Student: The target is the integrase zinc-binding domain-containing protein from Rhizopus.

Target sequence: MMMPADLMTPAPEDRQKLLMDTHLEGHRGAQAIVTALHSDGIHWTKLKEDALEIIRSCPDCQKFNIAKHGYNCCRTVTDCS

Starting nanobody, numbered sequentially along the chain: QVQLVESGGGLVQAGGSLRLSCAASRRISSYFYMAWFRQAPGKEREFVAKIRSSGGTTTYGDSVKGRFTISRDNAEYLVYLQMDSLKPEDTAVYYCAARLGRRDYTSERYFHYWGQGTQVTVSS

This is the structural model for those sequences.
């Protein structure tokens, strides 16, 4: 059994912190953030959507994400690392 | 918003003992790990001890193993670091930290919440 009973859904106030800290470990893309949090036994409904919003809200990613869906420091769709 | 507040630091003679406390704004069972780190002047922040919220498994850095004990209170809002047989090399600012994920790390970069630190000074 890979993950079912061990997944934790964190309180809403922790989700922003988790997403941002995970993203800032190299400005990872949304799927890489999801994968990292799943490895920590963390999940919630709309996790990927929330990860995308963190990337869209990141000032550094906004400045460097001028080529759509290309490999930049921060991409909005896939792995940024 | 999580707040961690350390207390109990001070000046103590070598060979003495000191007990640090970390007060959390939420039950410590909300995190997979609670930990203590320390930073001496001119050095990088060093892992000291951690305790897993489920089961209470503890881990210690090699330099403090056998001398320091991490524990938590029954009300689950306080984490302690009992420091015995203190040495001048233990002089540092001690930080409380919390990790939200279950992976077992000792590097500071994987801890999500931090206190502001409490000074411990061990004189010879």
């Amino acid at each position: 059994m890979m993950m079912p009973a061990d997944l934790m859904t964190p309180a809403p106030e922790d989700r922003q912190k988790l997403l941002m800290d995970t993203h800032l470990e190299g400005h990872r893309g949304a799927q890489a953030i999801v994968t990292a949090l799943h490895s920590d036994g963390i999940h919630w409904t709309k996790l990927k959507e929330d990860a995308l919003e963190i990337i869209r809200s990141c000032p550094d990613c906004q400045k460097f994400n001028i080529a759509k869906h290309g490999y930049n420091c921060c991409r909005t769709v896939t792995d940024c690392s | 918003q999580v707040q961690l507040v350390e207390s109990g630091g001070g000046l103590v003679q070598a060979g003495g003992s000191l007990r640090l406390s970390c007060a959390a704004s939420r039950r410590i069972s909300s995190y997979f790990y609670m930990a203590w780190f320390r930073q001496a002047p001119g050095k990088e922040r060093e892992f000291v001890a951690k305790i897993r919220s489920s089961g209470g498994t503890t881990t210690y850095g090699d330099s403090v193993k056998g001398r320091f004990t991490i524990s938590r209170d029954n009300a689950e809002y306080l984490v302690y670091l009992q420091m015995d047989s203190l040495k001048p090399e233990d002089t540092a600012v001690y930080y409380c930290a919390a990790r939200l994920g279950r992976r077992d790390y000792t590097s500071e970069r994987y801890f999500h919440y931090w206190g502001q630190g409490t000074q411990v000074t061990v004189s010879s």

Tutor: All structures and binding effects here are model predictions, not experimental measurements.

Student: What do I28L in CDR1 and R103K and Y110L in CDR3 do?

Tutor: They are predicted to be tolerated, with little net change, so the starting design stays. Binder K103 loses arginine's salt bridge to target D40, but still lies against S39 and D40 and adds a hydrogen bond to S39, which may compensate. Position 28 has no stable contact, and either residue at 110 only grazes target E25.

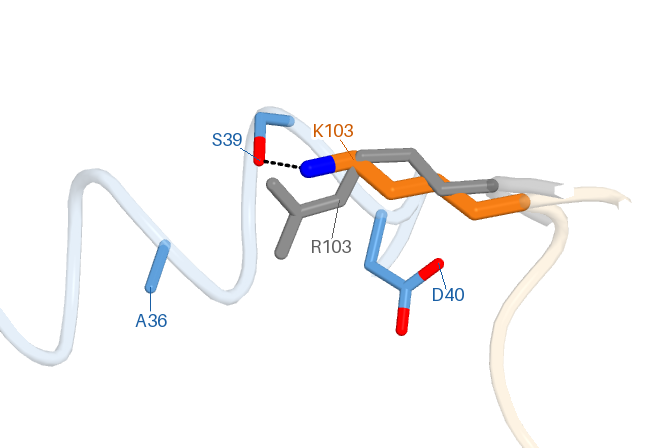
R103K beside target A36, S39 and D40, with the old side chain gray, the new one orange and target residues blue. Here and below, any dashes link polar atoms that lie close in one sampled model; the text goes by what most predictions agree on, which may be fewer bonds.

Student: What about G55D in CDR2 with E108D in CDR3?

Tutor: The predicted effect is positive, and this becomes the best design so far. Neither position holds a contact with the target before or after, so the contacts don't explain the gain.

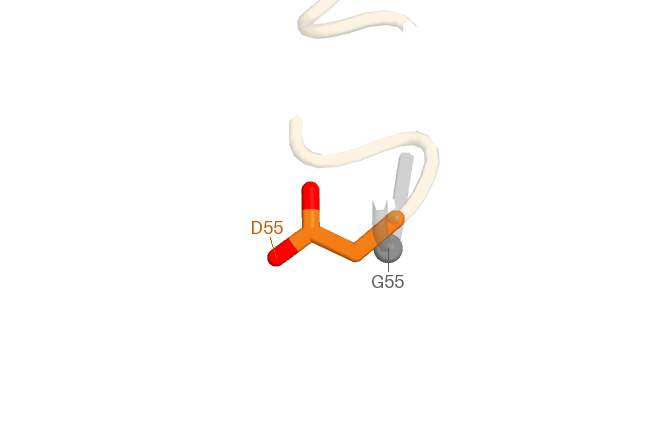
G55D, with no target residue close enough to draw.

Student: Building on that, how do S29E in CDR1 and R109K in CDR3 fare?

Tutor: The pair is predicted to be tolerated but no better, and is not kept. Position 29 stays out of steady contact, while K109 preserves the positive charge and comes just within reach of target E25.

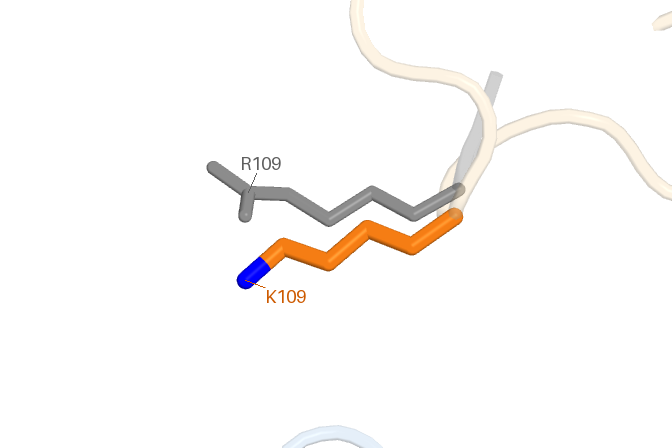
R109K, with no target residue near enough to show.

Student: And R102K with Y110L, both in CDR3?

Tutor: This variant is less likely to bind, by the model, and is dropped. Binder K102 keeps its backbone hydrogen bonds to target D40 and adds packing on G41, but loses arginine's hydrogen bond to the D6 backbone. Binder L110 no longer reaches target E25, and R103 loses a hydrogen bond to the target's A36 backbone. Since Y110L was part of a neutral round, the shorter side chain at 102 is the likelier cause, though it isn't isolated.

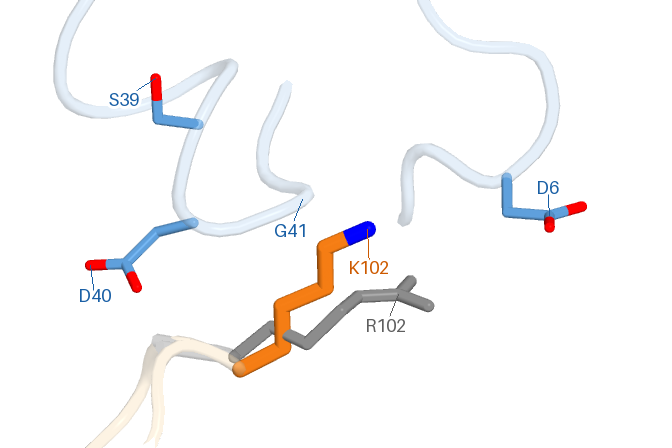
R102K with target D6, S39, D40 and G41.

Student: What happens with G101A and H112L in CDR3?

Tutor: They are predicted to be severely damaging and are discarded. The model cannot place the variant reliably, so only the old contacts offer clues. Binder H112 rests against target K17, L18 and D21, where leucine would offer nothing polar to the charged residues. Binder G101 skirts target D40 and I42, where even a methyl group might crowd the loop.

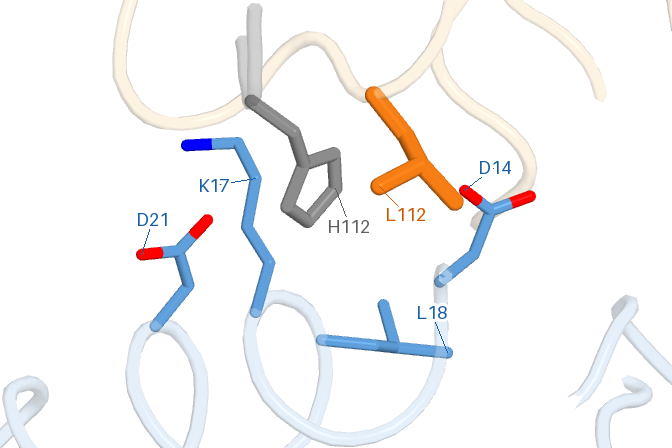
H112L with target D14, K17, L18 and D21.

Student: How about L100V, R102N and H112N, all in CDR3?

Tutor: The predicted effect is strongly negative, with no dependable binding arrangement, so none is kept. Binder L100 normally packs against target D14 and L18, R102 reaches D6 and D40, and H112 covers K17, L18 and D21. Every replacement is smaller and may fall short of its partners.

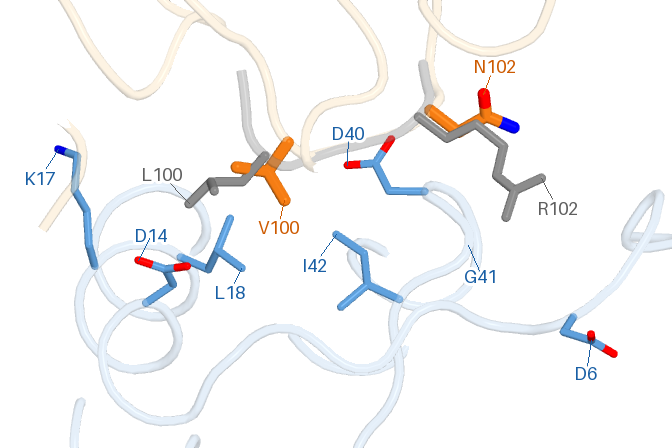
R102N and L100V with target D6, D14, K17, L18, D40, G41 and I42.

Student: What does the model make of L100F with R103F?

Tutor: It finds the variant far less likely to bind and cannot settle on a placement, so the best design so far stands. Phenylalanine at 103 cannot reproduce arginine's salt bridge to target D40 or its hydrogen bond to the A36 backbone. At 100 the ring stays hydrophobic, but may fit poorly against target D14 and L18.

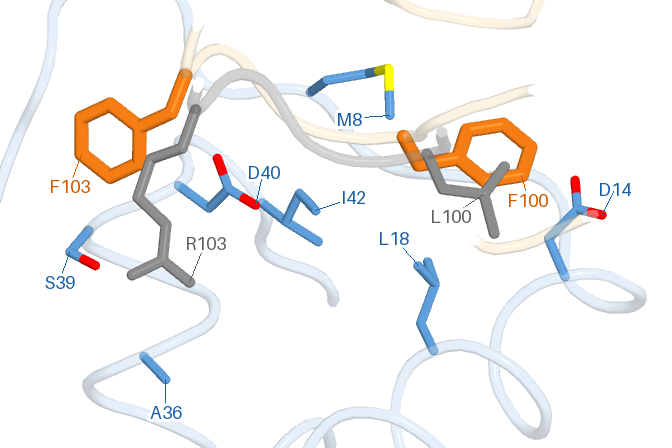
L100F and R103F with target M8, D14, L18, A36, S39, D40 and I42.

Student: And L100Y with R102Y?

Tutor: Severe damage is predicted, and both are left out. No trustworthy complex emerges. Tyrosine at 100 puts a bulky ring where leucine meets target L18, and at 102 it removes a flexible, positive side chain near the acidic target residues D6 and D40. Either could be responsible.

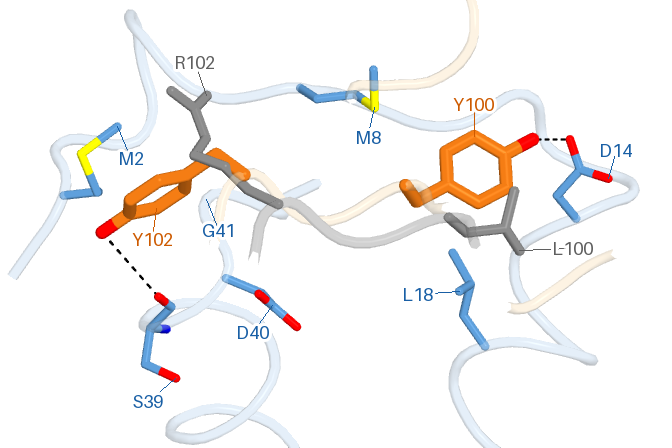
R102Y and L100Y with target M2, M8, D14, L18, S39, D40 and G41.

Student: What comes of L100K with R102P?

Tutor: The predicted effect is heavily negative, without a credible docked structure, and the pair is dropped. Binder R102 shares a backbone-to-backbone hydrogen bond with target D40, and proline, which lacks an amide hydrogen and restricts the backbone, could disrupt that pairing. Lysine at 100 might suit target D14, but brings charge beside hydrophobic L18.

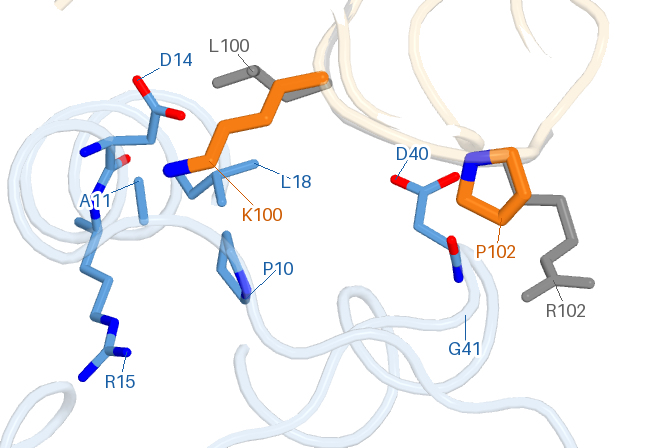
R102P and L100K laid onto the earlier design's pose, with target P10, A11, D14, R15, L18, D40 and G41.

Student: How do F32Y in CDR1 and H112Y in CDR3 turn out?

Tutor: The variant is much less likely to bind, by the model, and is set aside. Its position on the target is uncertain. Binder F32, which lies against target M8, gains only a hydroxyl, whereas H112 becomes a larger ring beside target K17, L18 and D21. Crowding at 112 is plausible, but the edits can't be separated.

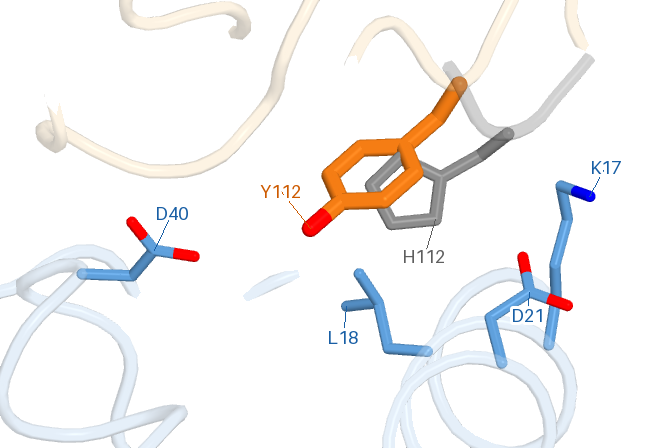
H112Y with target K17, L18, D21 and D40.

Student: What about S29E, R109K and Y110K together?

Tutor: These are predicted to be advantageous, and all enter the best design so far. Binder Y110 only brushed target E25, whereas K110 forms a salt bridge with it. K109 just reaches E25, and E29 has no steady partner. Because S29E and R109K were neutral without it, the gain points to Y110K, probably through that charge pairing. It comes even though binder R103 loses its hydrogen bond to target A36.

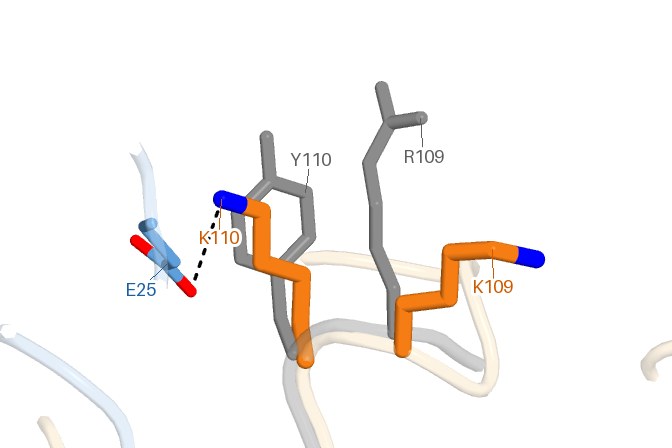
Y110K and R109K with target E25.

Student: From there, what do R99F, G101A and R102G do in CDR3?

Tutor: Their predicted effect is very negative, so they go no further. The model finds no reliable fit. All sit by target D40: phenylalanine cannot form R99's salt bridge, alanine adds bulk at 101, and glycine removes R102's side chain and may loosen the backbone that bonds to D40.

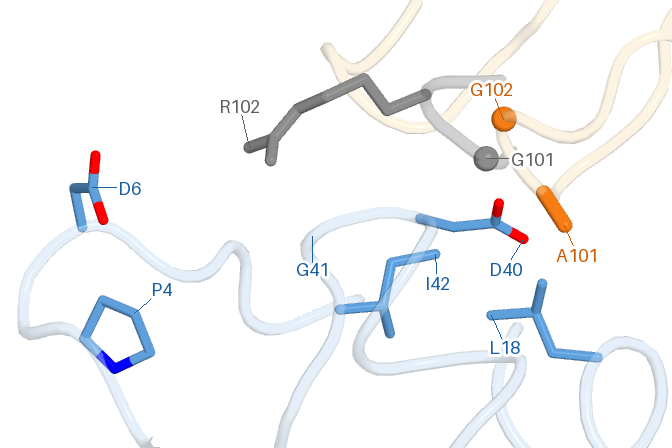
R102G and G101A with target P4, D6, L18, D40, G41 and I42.

Student: And R26I with F32M, both in CDR1?

Tutor: They are predicted to be damaging and are not adopted. Binder R26 forms salt bridges with target E13 and D14, while I26 holds no contact. M32 loses the packing on target M8, although binder Y31 moves onto M8 and P10. Binder R102 also gives up a backbone hydrogen bond to target D40 while gaining contact with G41. The lost charge pairing is a reasonable suspect, though not an isolated one.

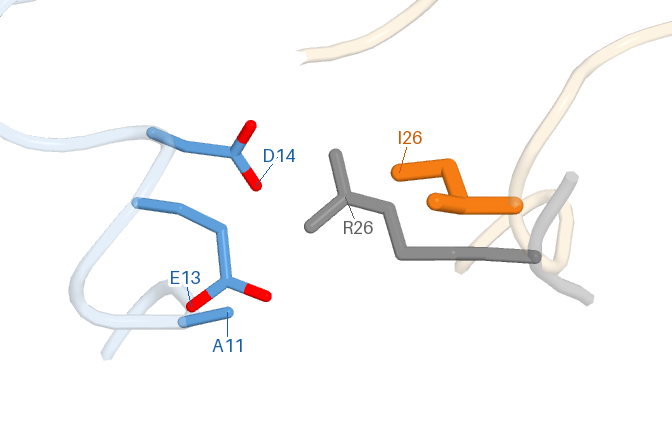
R26I with target A11, E13 and D14.

Student: What about F32K in CDR1 with S53T in CDR2?

Tutor: This design is more likely to bind, by the model, and takes over as the best design so far. Binder K32 still packs on target M8, presumably through its hydrocarbon stretch, so an aromatic ring isn't required. Position 53 has no stable contact either way, and binder R102 gains packing on target G41. Extra positive charge may suit this acidic surface, but no new salt bridge appears, and neither edit can take sole credit.

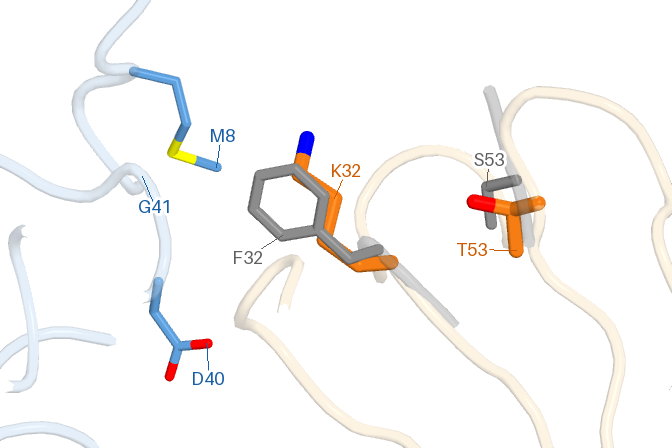
F32K and S53T with target M8, D40 and G41.

Student: How do R26T in CDR1 and Y113N in CDR3 compare with that?

Tutor: The predicted effect is strongly negative, and both are rejected. T26 loses the salt bridge to target D14. Binder Y113 hydrogen-bonds to D14 and lies against D14 and K17, whereas the shorter N113 hardly reaches D14. Binder K32 also leaves target M8, L100 leaves L18, and H112 loses its backbone bond to K17. New hydrogen bonds from binder R102 to target S39 and from H112 to D21 apparently cannot make up for this.

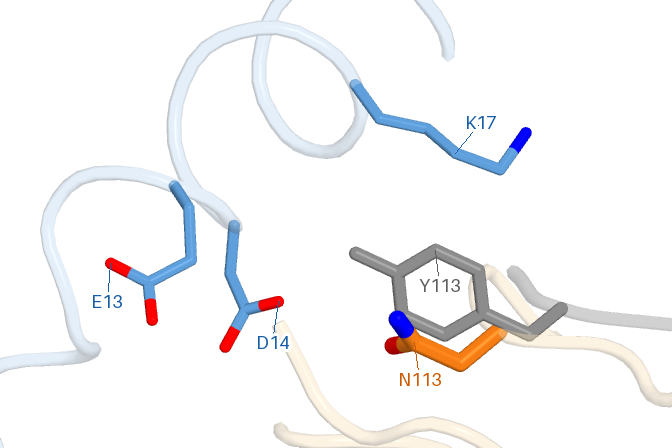
Y113N with target E13, D14 and K17.

Student: What happens with R99H and R103H?

Tutor: They are predicted to be highly damaging and are not retained. The complex is too uncertain to read new contacts from. Binder R99 pairs with target D40, and R103 lies along S39 and D40. Histidine is shorter and mostly uncharged at neutral pH, so it probably complements this acidic spot poorly.

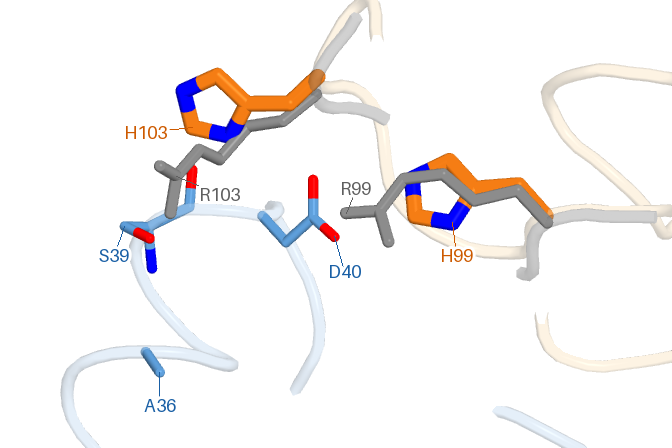
R103H and R99H with target A36, S39 and D40.

Student: And G101H, R102K and Y113K?

Tutor: By the model, this variant is far less likely to bind and has no convincing placement, so it is dropped. Histidine adds a ring where binder G101 passes target D40 and I42, and K113 gives up tyrosine's fit against target D14 and K17, possibly repelling the latter. R102K appeared in a milder setback earlier, so the other edits may add to the harm.

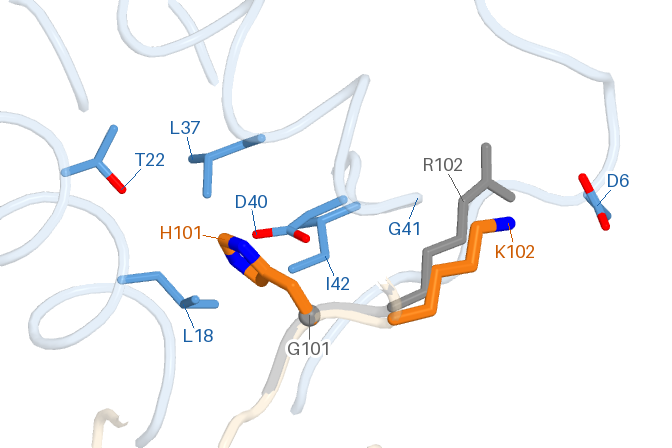
R102K and G101H laid onto the earlier design's pose, with target D6, L18, T22, L37, D40, G41 and I42.

Student: What about R99T with R103Y?

Tutor: A large negative effect is predicted, and neither is kept. The model gives no reliable arrangement. Both edits remove positive charge beside target D40, and threonine cannot replace R99's salt bridge. This fits the earlier pattern at 103, where only lysine appeared in a tolerated variant.

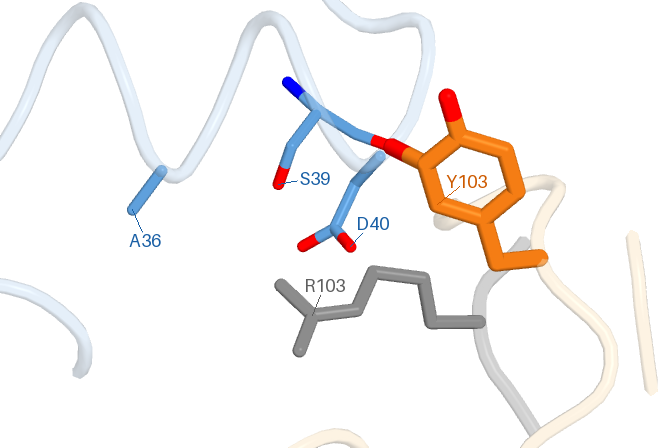
R103Y with target A36, S39 and D40.

Student: Which design is best overall?

Tutor: The one carrying S29E, F32K, S53T, G55D, E108D, R109K and Y110K. By the model it is much more likely to bind than the start, though its predicted interface is only moderately confident.

Final sequence: QVQLVESGGGLVQAGGSLRLSCAASRRIESYKYMAWFRQAPGKEREFVAKIRTSDGTTTYGDSVKGRFTISRDNAEYLVYLQMDSLKPEDTAVYYCAARLGRRDYTSDKKFHYWGQGTQVTVSS

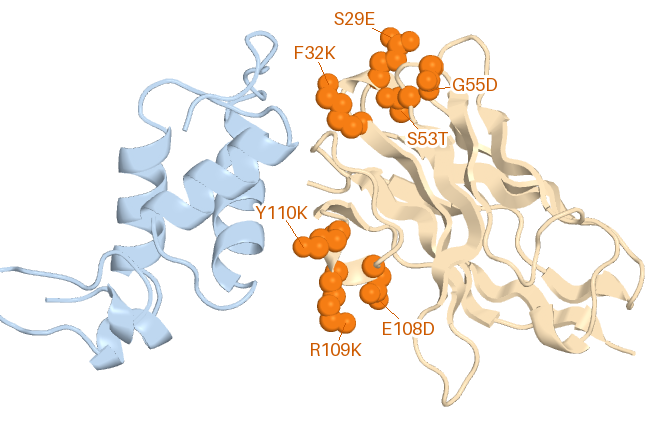
The final complex, with the target pale blue, the binder pale orange and side chains that differ from the start as orange spheres.

Student: So what does this target want from a binder?

Tutor: The predictions favor long, positive side chains facing its acidic residues: binder R26 at target D14, R99, R102 and R103 around D40, and K110 at E25. Lysine appears acceptable at 103, while arginine looks preferable at 102, whose backbone also bonds to D40.

They also favor close packing, with binder L100 against target D14 and L18, H112 against K17, L18 and D21, and Y113 against K17 while hydrogen-bonding to D14. At binder position 32, lysine or phenylalanine can cover target M8, and 101 seems best left as glycine.

The changes to avoid, by these predictions, are removing positive charge near target D14 or D40, adding bulk at binder 101, putting proline at 102, and swapping out L100, H112 or Y113. These edits all came in combinations, so the evidence is firmer for preserving that core as a whole than for any single residue.